# Side-chain replacements in a minibinder against a nucleotidyltransferase domain

This site posed a mixed chemical problem: acidic side chains, costly to bury without a partner, lay beside a hydrophobic patch edged with basic residues. The target was a polymerase beta nucleotidyltransferase domain-containing protein from Pseudomonadota, possibly just one domain of it. All structures and binding changes were computed, and none was measured at the bench.

Target sequence: MPNQGGLPAIDIDARDWVEVARILHEQVPGIEVWAFGSRARHTAKPYSDLDLALITQHPLSLEQMAAITDAFATSNLPIRVDVVDRASTSDAFCQIIAKDKVVVQQAAHVDSAPSG

Starting 79-residue minibinder: RRYSLANLTLKDFEEMDEELKKMAKEVRENPSKDALIALMKYLNFFLQALQRVDDSDVKRFKEDYPEYEAEALRLFEKQ

In silico complex, binder last:
């Protein structure tokens, strides 16, 4: 399990979460990720999308976003996973995302290595 | 409908604009957090796509959307 405490506080089956967490760790290691939307508010239906925000400091390239999208689309997940890049998101939408967010991946801490 | 940011045509922007108008009407008539998030996800993608083109035929779509964002945030805060 990529999280220390197990299943995050969102509407998701544990098996599905294992796959989501694996993809996030492989595709965006060290980037903080928030769940939002109905699964974060616990109002989801079985077919509801999983909404994720990547808490980026700089916009991801089209190529990187396509790779993340493809990883989810080719997975065995029974639900769609929608991903937004926070650095490319308007202030209004960022405020909406933040109101009900659940942090599902922690940012990596940068150690004191001489080169960054 | 699912779009990629690459290779969007004027017709794609017209279809997205029509869907945004439909979604905006629906959330004004029956607001909910889920509907507002769906609108904002679609609008966010649309605005990102618009920023990648300088075509005058597409540019006209930019004029309405700051108003949609402000209204969506206002409605969301009331839900």
């Amino acid at each position: 399990m990529p999280n220390q405490g197990g299943l995050p506080a969102i509407d998701i089956d544990a098996r599905d979460w294992v796959e989501v967490a694996r993809i996030l760790h492989e595709q965006v290691p060290g980037i903080e990720v928030w769940a939002f939307g109905s699964r974060a508010r616990h109002t989801a239906k079985p077919y509801s999308d999983l909404d994720l925000a990547l808490i980026t400091q700089h916009p991801l390239s089209l190529e990187q976003m396509a790779a993340i999208t493809d990883a989810f689309a080719t997975s065995n997940l029974p639900i769609r996973v929608d991903v937004v890049d926070r650095a490319s998101t308007s202030d209004a939408f960022c405020q909406i995302i933040a109101k009900d967010k659940v942090v599902v991946q922690q940012a990596a801490h940068v150690d004191s290595a001489p080169s960054g | 409908r699912r779009y990629s940011l690459a290779n969007l045509t004027l017709k794609d922007f017209e279809e997205m604009d029509e869907e945004l108008k439909k979604m905006a009407k629906e959330v004004r008539e029956n607001p909910s957090k889920d509907a507002l998030i769906a609108l904002m996800k679609y609008l966010n993608f649309f605005l990102q796509a618009l920023q990648r083109v300088d075509d005058s035929d597409v540019k006209r779509f930019k004029e309405d959307y700051p108003e949609y964002e402000a209204e969506a945030l206002r409605l969301f805060e009331k839900q």

The binder initially faced the target with its second helix (including positions 33–52) and third helix (including 58–76). Each mutant was made from, and compared with, the best design so far, called the parent. Replacements always refer to the binder.

## 1. Positions 40, 44 and 52

Changing methionine 40 to glycine, asparagine 44 to histidine and arginine 52 to valine was predicted to impair binding. Glycine gave up methionine's packing against the target's Ala92, Phe93 and Ile96. His44 left Phe93 for the target's Val84, Ser88, Thr89 and Asp85 backbone, while Val52 still met the target's Leu62. The hydrophobic patch was probably left underfilled.

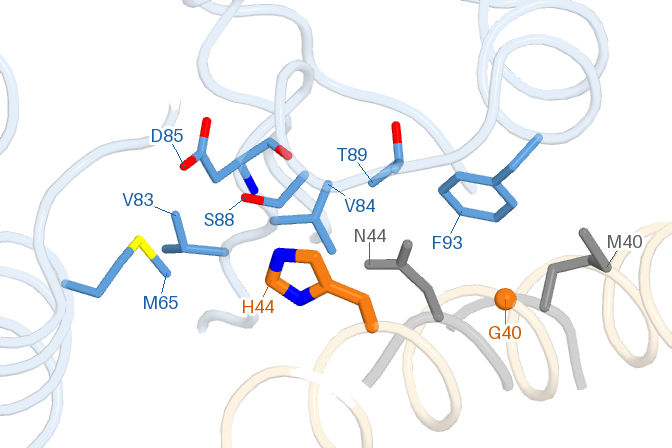
Asparagine 44 to histidine and methionine 40 to glycine (old side chains gray, new orange), with the target's Val84, Asp85, Ser88, Thr89 and Phe93 in blue. Throughout, dashed lines are the polar contacts of just the one model drawn; the discussion ignores those that don't recur across predictions.

## 2. Positions 33, 40, 66 and 72

With lysine 33 to methionine, methionine 40 to glycine, proline 66 to lysine and alanine 72 to methionine, predicted binding was stronger. Met72 covered the target's Ala92, Phe93 and Ile96, the very surface Met40 had vacated, suggesting that the third helix could supply this packing instead. Met33 stayed against the target's Arg41 but lost lysine's salt bridge to Asp100. Lys66 made no lasting contact. This mutant became the parent.

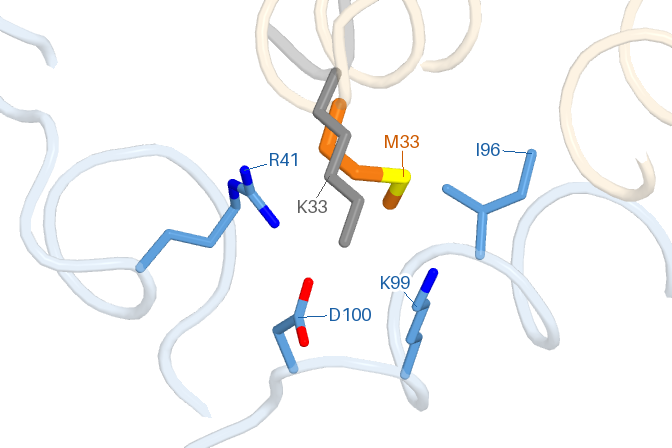
Lysine 33 to methionine, with the target's Arg41, Ile96, Lys99 and Asp100.

## 3. Positions 1, 41, 52 and 72

The mutant carrying arginine 1 to asparagine, lysine 41 to asparagine, arginine 52 to methionine and methionine 72 to tyrosine was expected to be a much weaker binder. No reliable complex emerged. The parent's Lys41 had formed salt bridges with the target's Asp49, Asp51 and Asp82, which a short, neutral asparagine could not replace.

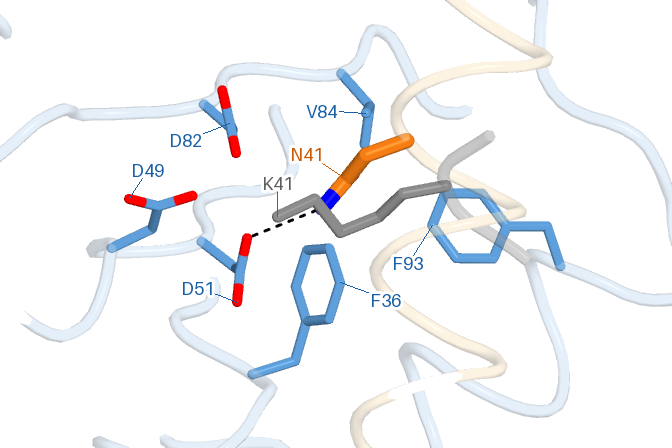
Lysine 41 to asparagine, with the target's Asp49, Asp51 and Asp82.

## 4. Positions 72, 73 and 76

Methionine 72 to isoleucine, leucine 73 to isoleucine and phenylalanine 76 to lysine were together predicted to impair binding severely. Ile73 kept its contact with the target's Ala92, but Ile72 lost Ala92 and Phe93, and Lys76 lost Gln95 and Lys99. Both retained only Ile96. Shorter reach at 72 and a missing ring at 76 plausibly thinned the packing.

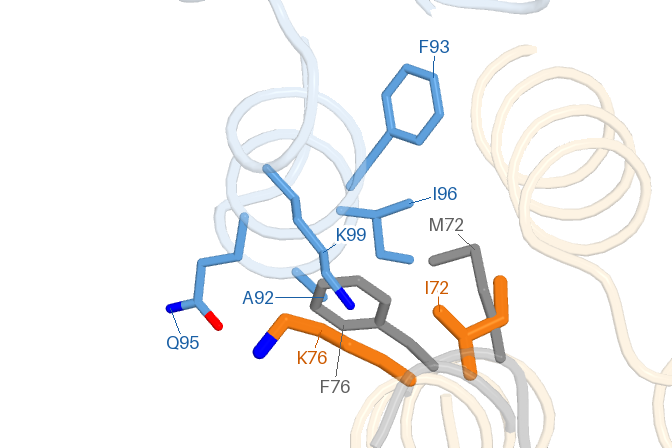
Phenylalanine 76 to lysine and methionine 72 to isoleucine, with the target's Ala92, Phe93, Gln95, Ile96 and Lys99.

## 5. Positions 69, 72 and 76

Predicted binding was far weaker after changing glutamate 69 to alanine, methionine 72 to threonine and phenylalanine 76 to glutamate. Ala69 lost contact with the target's Ala92, and Thr72 only grazed Ile96. Glu76 gained a salt bridge to the target's Lys99, but that ion pair apparently could not repay the lost packing.

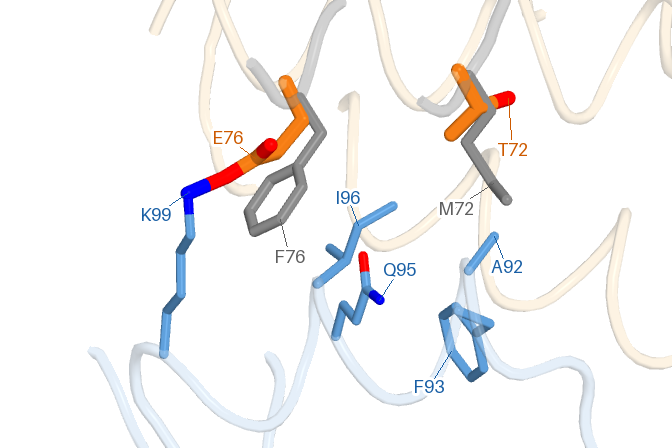
Phenylalanine 76 to glutamate and methionine 72 to threonine, with the target's Phe93, Ile96 and Lys99.

## 6. Positions 37, 47 and 48

Isoleucine 37 to valine, leucine 47 to asparagine and glutamine 48 to histidine were jointly predicted to improve binding. Val37 preserved contact with the target's Phe36 and Gly37, and position 47 stayed off the interface. Where glutamine had only brushed the target's Ser88, His48 packed against it and hydrogen-bonded to its backbone, a plausible but unisolated source of the gain. All three were carried forward into the new parent.

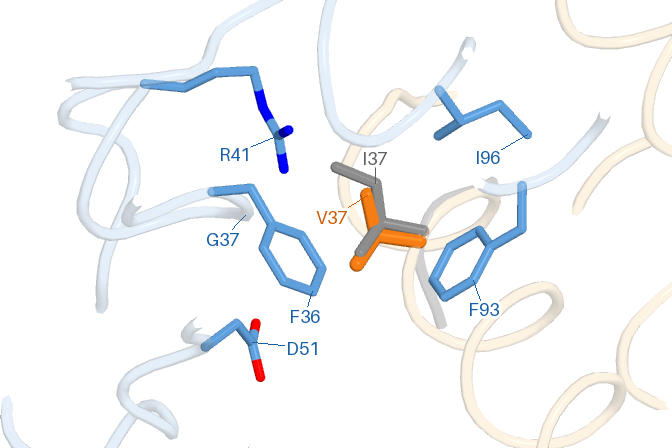
Isoleucine 37 to valine, with the target's Phe36 and Gly37.

## 7. Positions 40, 48, 69 and 73

Combining glycine 40 to threonine, histidine 48 to asparagine, glutamate 69 to leucine and leucine 73 to phenylalanine gave an expected weaker binder. Thr40 reached the target's Phe93 and Ile96, and Phe73 added Gln95. However, Met72 lost Phe93, and hydrogen bonds from positions 48 and 69 to the target's Ser88 and Ser90 disappeared. Those losses seemingly outweighed the added packing.

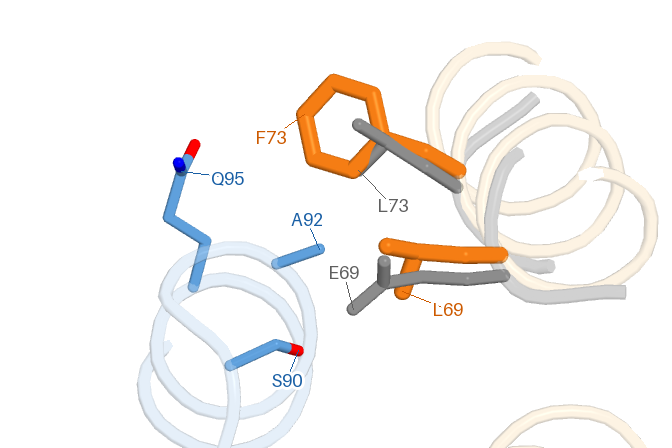
Leucine 73 to phenylalanine and glutamate 69 to leucine, with the target's Ser90, Ala92 and Gln95.

## 8. Positions 1, 2 and 58

Arginine 1 to lysine, arginine 2 to serine and valine 58 to leucine left predicted binding essentially unchanged, and the parent was kept. In the binder's terminal loop, Arg1 had rested against the target's like-charged Arg80, and Arg2 had grazed Thr69. None of the new residues held a contact, suggesting these positions contributed little.

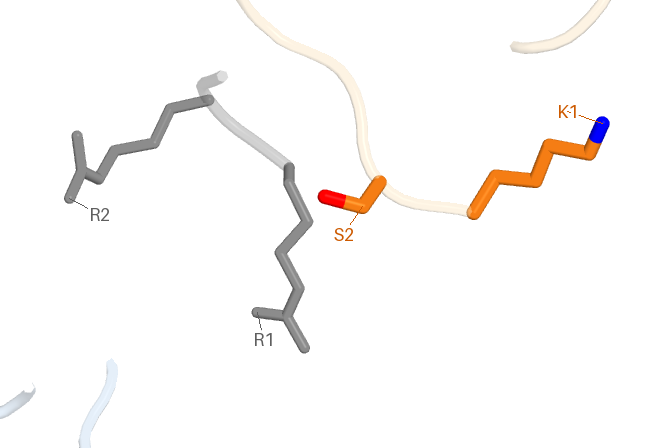
Arginine 1 to lysine and arginine 2 to serine, with the old binder overlaid on the new pose and no target residue near enough to draw.

## 9. Positions 1, 34, 69 and 73

Changing arginine 1 to histidine, aspartate 34 to serine, glutamate 69 to arginine and leucine 73 to tyrosine was predicted to impair binding greatly. Ser34 lost aspartate's salt bridge to the target's Arg41 and hydrogen bond to Thr43. Arg69 touched the target's Ser90 without bonding to it, and His1 made no contact. Tyr73's new hydrogen bond to the target's Gln95 apparently could not compensate.

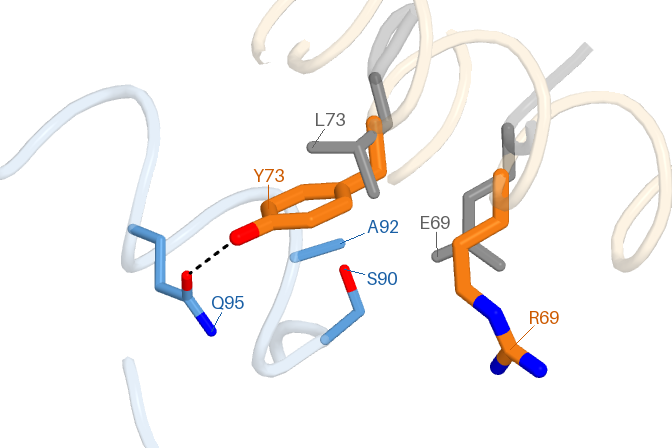
Leucine 73 to tyrosine and glutamate 69 to arginine, with the target's Ser90, Ala92 and Gln95.

## 10. Positions 33, 37, 40 and 41

A much weaker binder was expected from methionine 33 to glutamine, valine 37 to glutamate, glycine 40 to isoleucine and lysine 41 to tryptophan. Gln33 and Glu37 added polar bonds, though Glu37 also approached the target's like-charged Asp100. Ile40 took up the target's Phe93 while Met72 lost it. Trp41 covered the target's Asp51 and Asp82 without balancing their charge, probably a costly exchange.

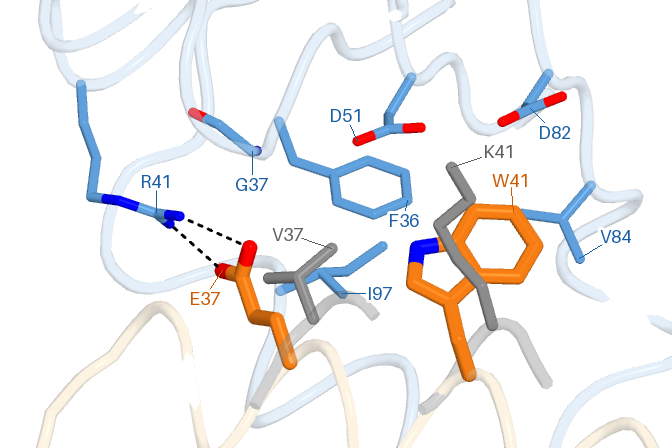
Lysine 41 to tryptophan and valine 37 to glutamate, with the target's Gly37, Arg41, Asp51 and Asp82.

## 11. Positions 41, 65 and 69

With lysine 41 to glutamine, tyrosine 65 to histidine and glutamate 69 to histidine, predicted binding was much weaker. The binder could not be placed with confidence. Glutamine, though polar, lacked lysine's charge for the target's aspartates, and Glu69, the partner of the target's Ser90, was gone too.

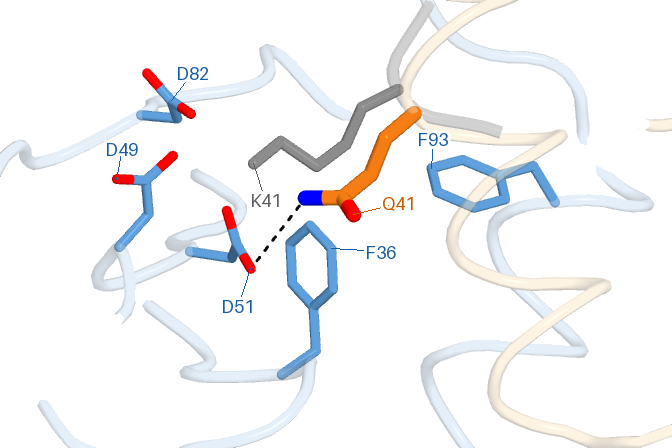
Lysine 41 to glutamine, with the target's Asp49, Asp51 and Asp82.

## 12. Positions 1, 36, 48 and 52

Arginine 1 to tyrosine, leucine 36 to methionine, histidine 48 to tryptophan and arginine 52 to glutamate together weakened predicted binding. Met36 preserved packing on the target's Ile96, but the other three made no persistent contact. Losing His48's bond to the target's Ser88 seemed the likeliest cost.

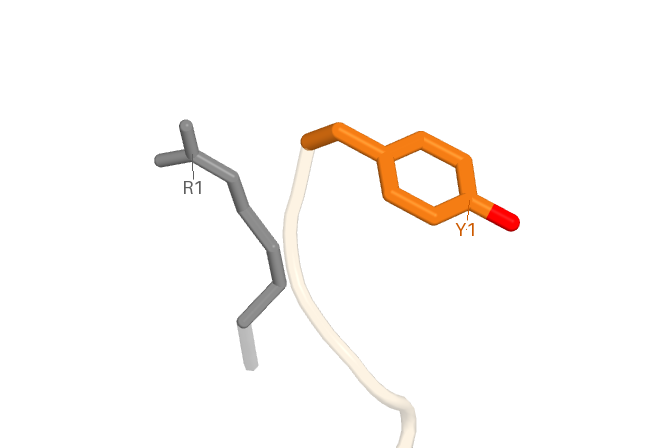
Arginine 1 to tyrosine, with the old binder overlaid on the new pose and no target residue within drawing range.

## 13. Positions 37, 41, 52 and 69

Changing valine 37 to leucine, lysine 41 to isoleucine, arginine 52 to tyrosine and glutamate 69 to leucine was predicted to impair binding sharply. The binder shifted, with Leu37 moving onto the target's Phe93 and Tyr52 bonding to the backbone of Leu62. Hydrogen bonds to the target's Ser88 and Ser90 vanished, and Ile41 set a hydrocarbon against Asp51 and Asp82, probably leaving their charges unsatisfied.

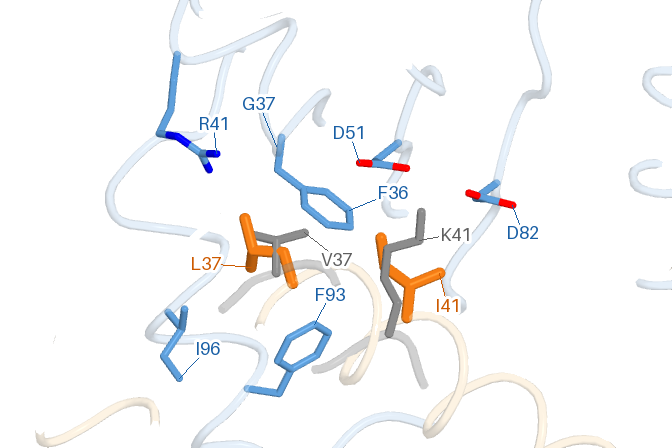
Lysine 41 to isoleucine and valine 37 to leucine, with the target's Phe36, Asp51, Asp82 and Phe93.

## 14. Positions 34, 65, 73 and 76

The mutant with aspartate 34 to asparagine, tyrosine 65 to phenylalanine, leucine 73 to methionine and phenylalanine 76 to leucine was expected to be a weaker binder. Asn34 hydrogen-bonded to the target's Arg41 and Thr43 but offered no charge. Met73 gained the target's Gln95, while Leu76 lost Lys99 and Phe65 lost a faint contact with Ser90. These small losses may have added up.

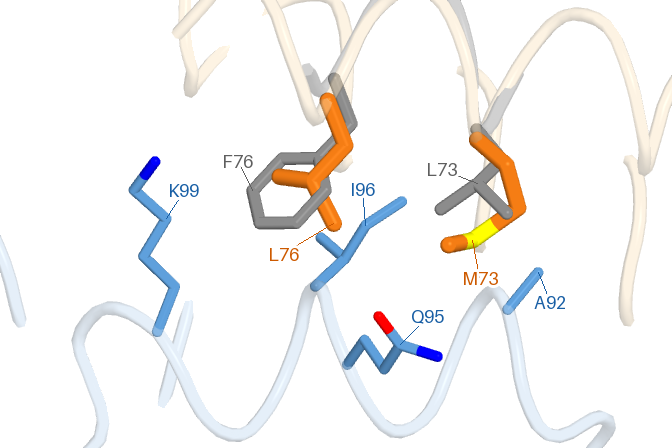
Phenylalanine 76 to leucine and leucine 73 to methionine, with the target's Ala92, Gln95, Ile96 and Lys99.

## 15. Positions 37, 40, 73 and 76

Predicted binding was far weaker with valine 37 to proline, glycine 40 to valine, leucine 73 to valine and phenylalanine 76 to methionine. No dependable pose remained to explain why. Proline may have distorted the second helix, while the ring that had covered the target's Ile96 was also removed.

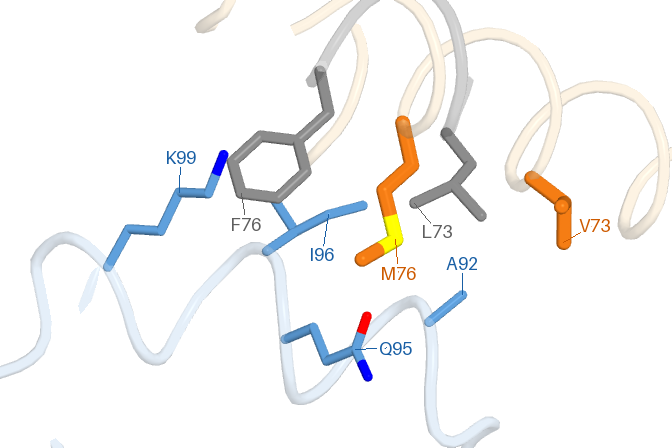
Phenylalanine 76 to methionine and leucine 73 to valine, with the target's Ala92, Gln95, Ile96 and Lys99.

## 16. Positions 34, 69 and 76

Aspartate 34 to glutamate, glutamate 69 to phenylalanine and phenylalanine 76 to leucine were predicted to impair binding heavily. The placement was too uncertain for contacts to be read. Glu34 kept its charge but changed its reach, and Phe69 could not reproduce glutamate's hydrogen bond to the target's Ser90.

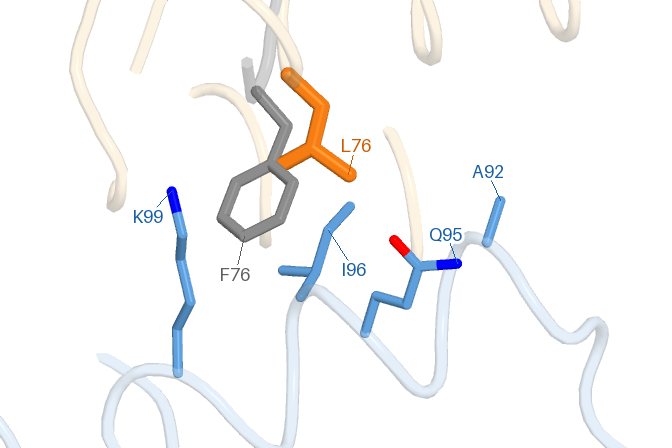
Phenylalanine 76 to leucine, with the target's Gln95, Ile96 and Lys99.

## 17. Positions 33, 34 and 73

Methionine 33 to lysine, aspartate 34 to alanine and leucine 73 to tyrosine gave an expected much weaker binder. Lys33 restored the salt bridge to the target's Asp100, and Tyr73 hydrogen-bonded to Gln95. Ala34, however, lost both bonds to the target's Arg41 and Thr43. As in mutant 9, that loss may have dominated, although both mutants also shared Tyr73.

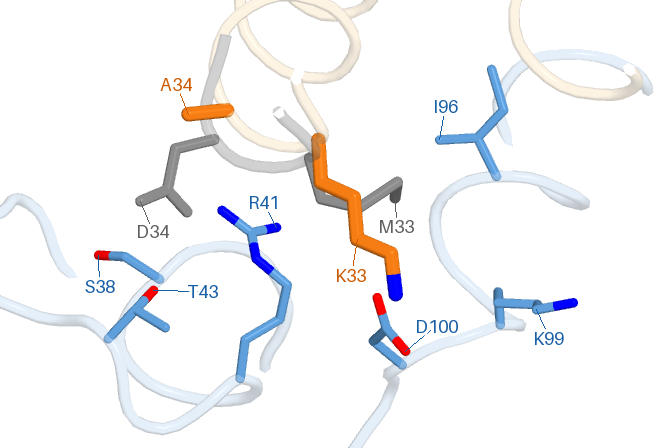
Methionine 33 to lysine and aspartate 34 to alanine, with the target's Arg41, Thr43 and Asp100.

## The final design

Mutant 6 was the best overall, combining its own replacements with those of mutant 2. Its interface was modelled confidently, and its predicted binding was far stronger than the starting design's.

Final sequence: RRYSLANLTLKDFEEMDEELKKMAKEVRENPSMDALVALGKYLNFFNHALQRVDDSDVKRFKEDYKEYEAEMLRLFEKQ

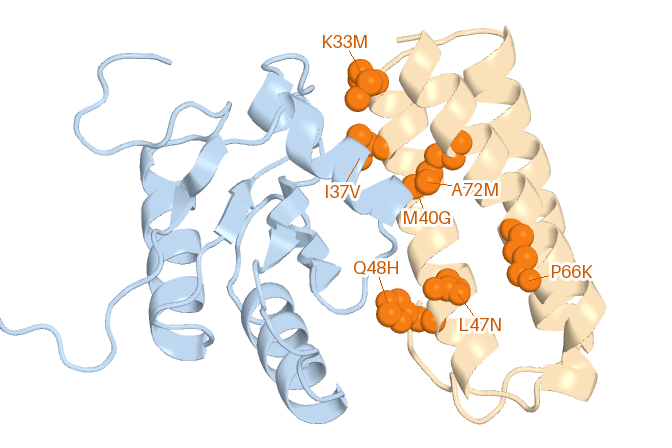
The whole final complex, with the target pale blue, the binder pale orange and side chains differing from the start as orange spheres.

## What the target wanted

Because replacements came in groups, each preference remained an inference. The predictions favored a long, positive side chain, Lys41, facing the target's Asp49, Asp51 and Asp82, and a short acid, Asp34, facing its Arg41 and Thr43. They favored flexible, hydrophobic Met72 and aromatic Phe76 over the target's patch around Phe93 and Ile96, supported by Leu36, Val37 and Leu73, with glycine at 40 once Met72 was present. Hydrogen-bonding His48 and Glu69 suited the target's Ser88 and Ser90.

The predictions argued against neutral residues at 41, charged or smaller ones at 76, shorter ones at 72, and trading established polar bonds for extra bulk or new bonds at the rim.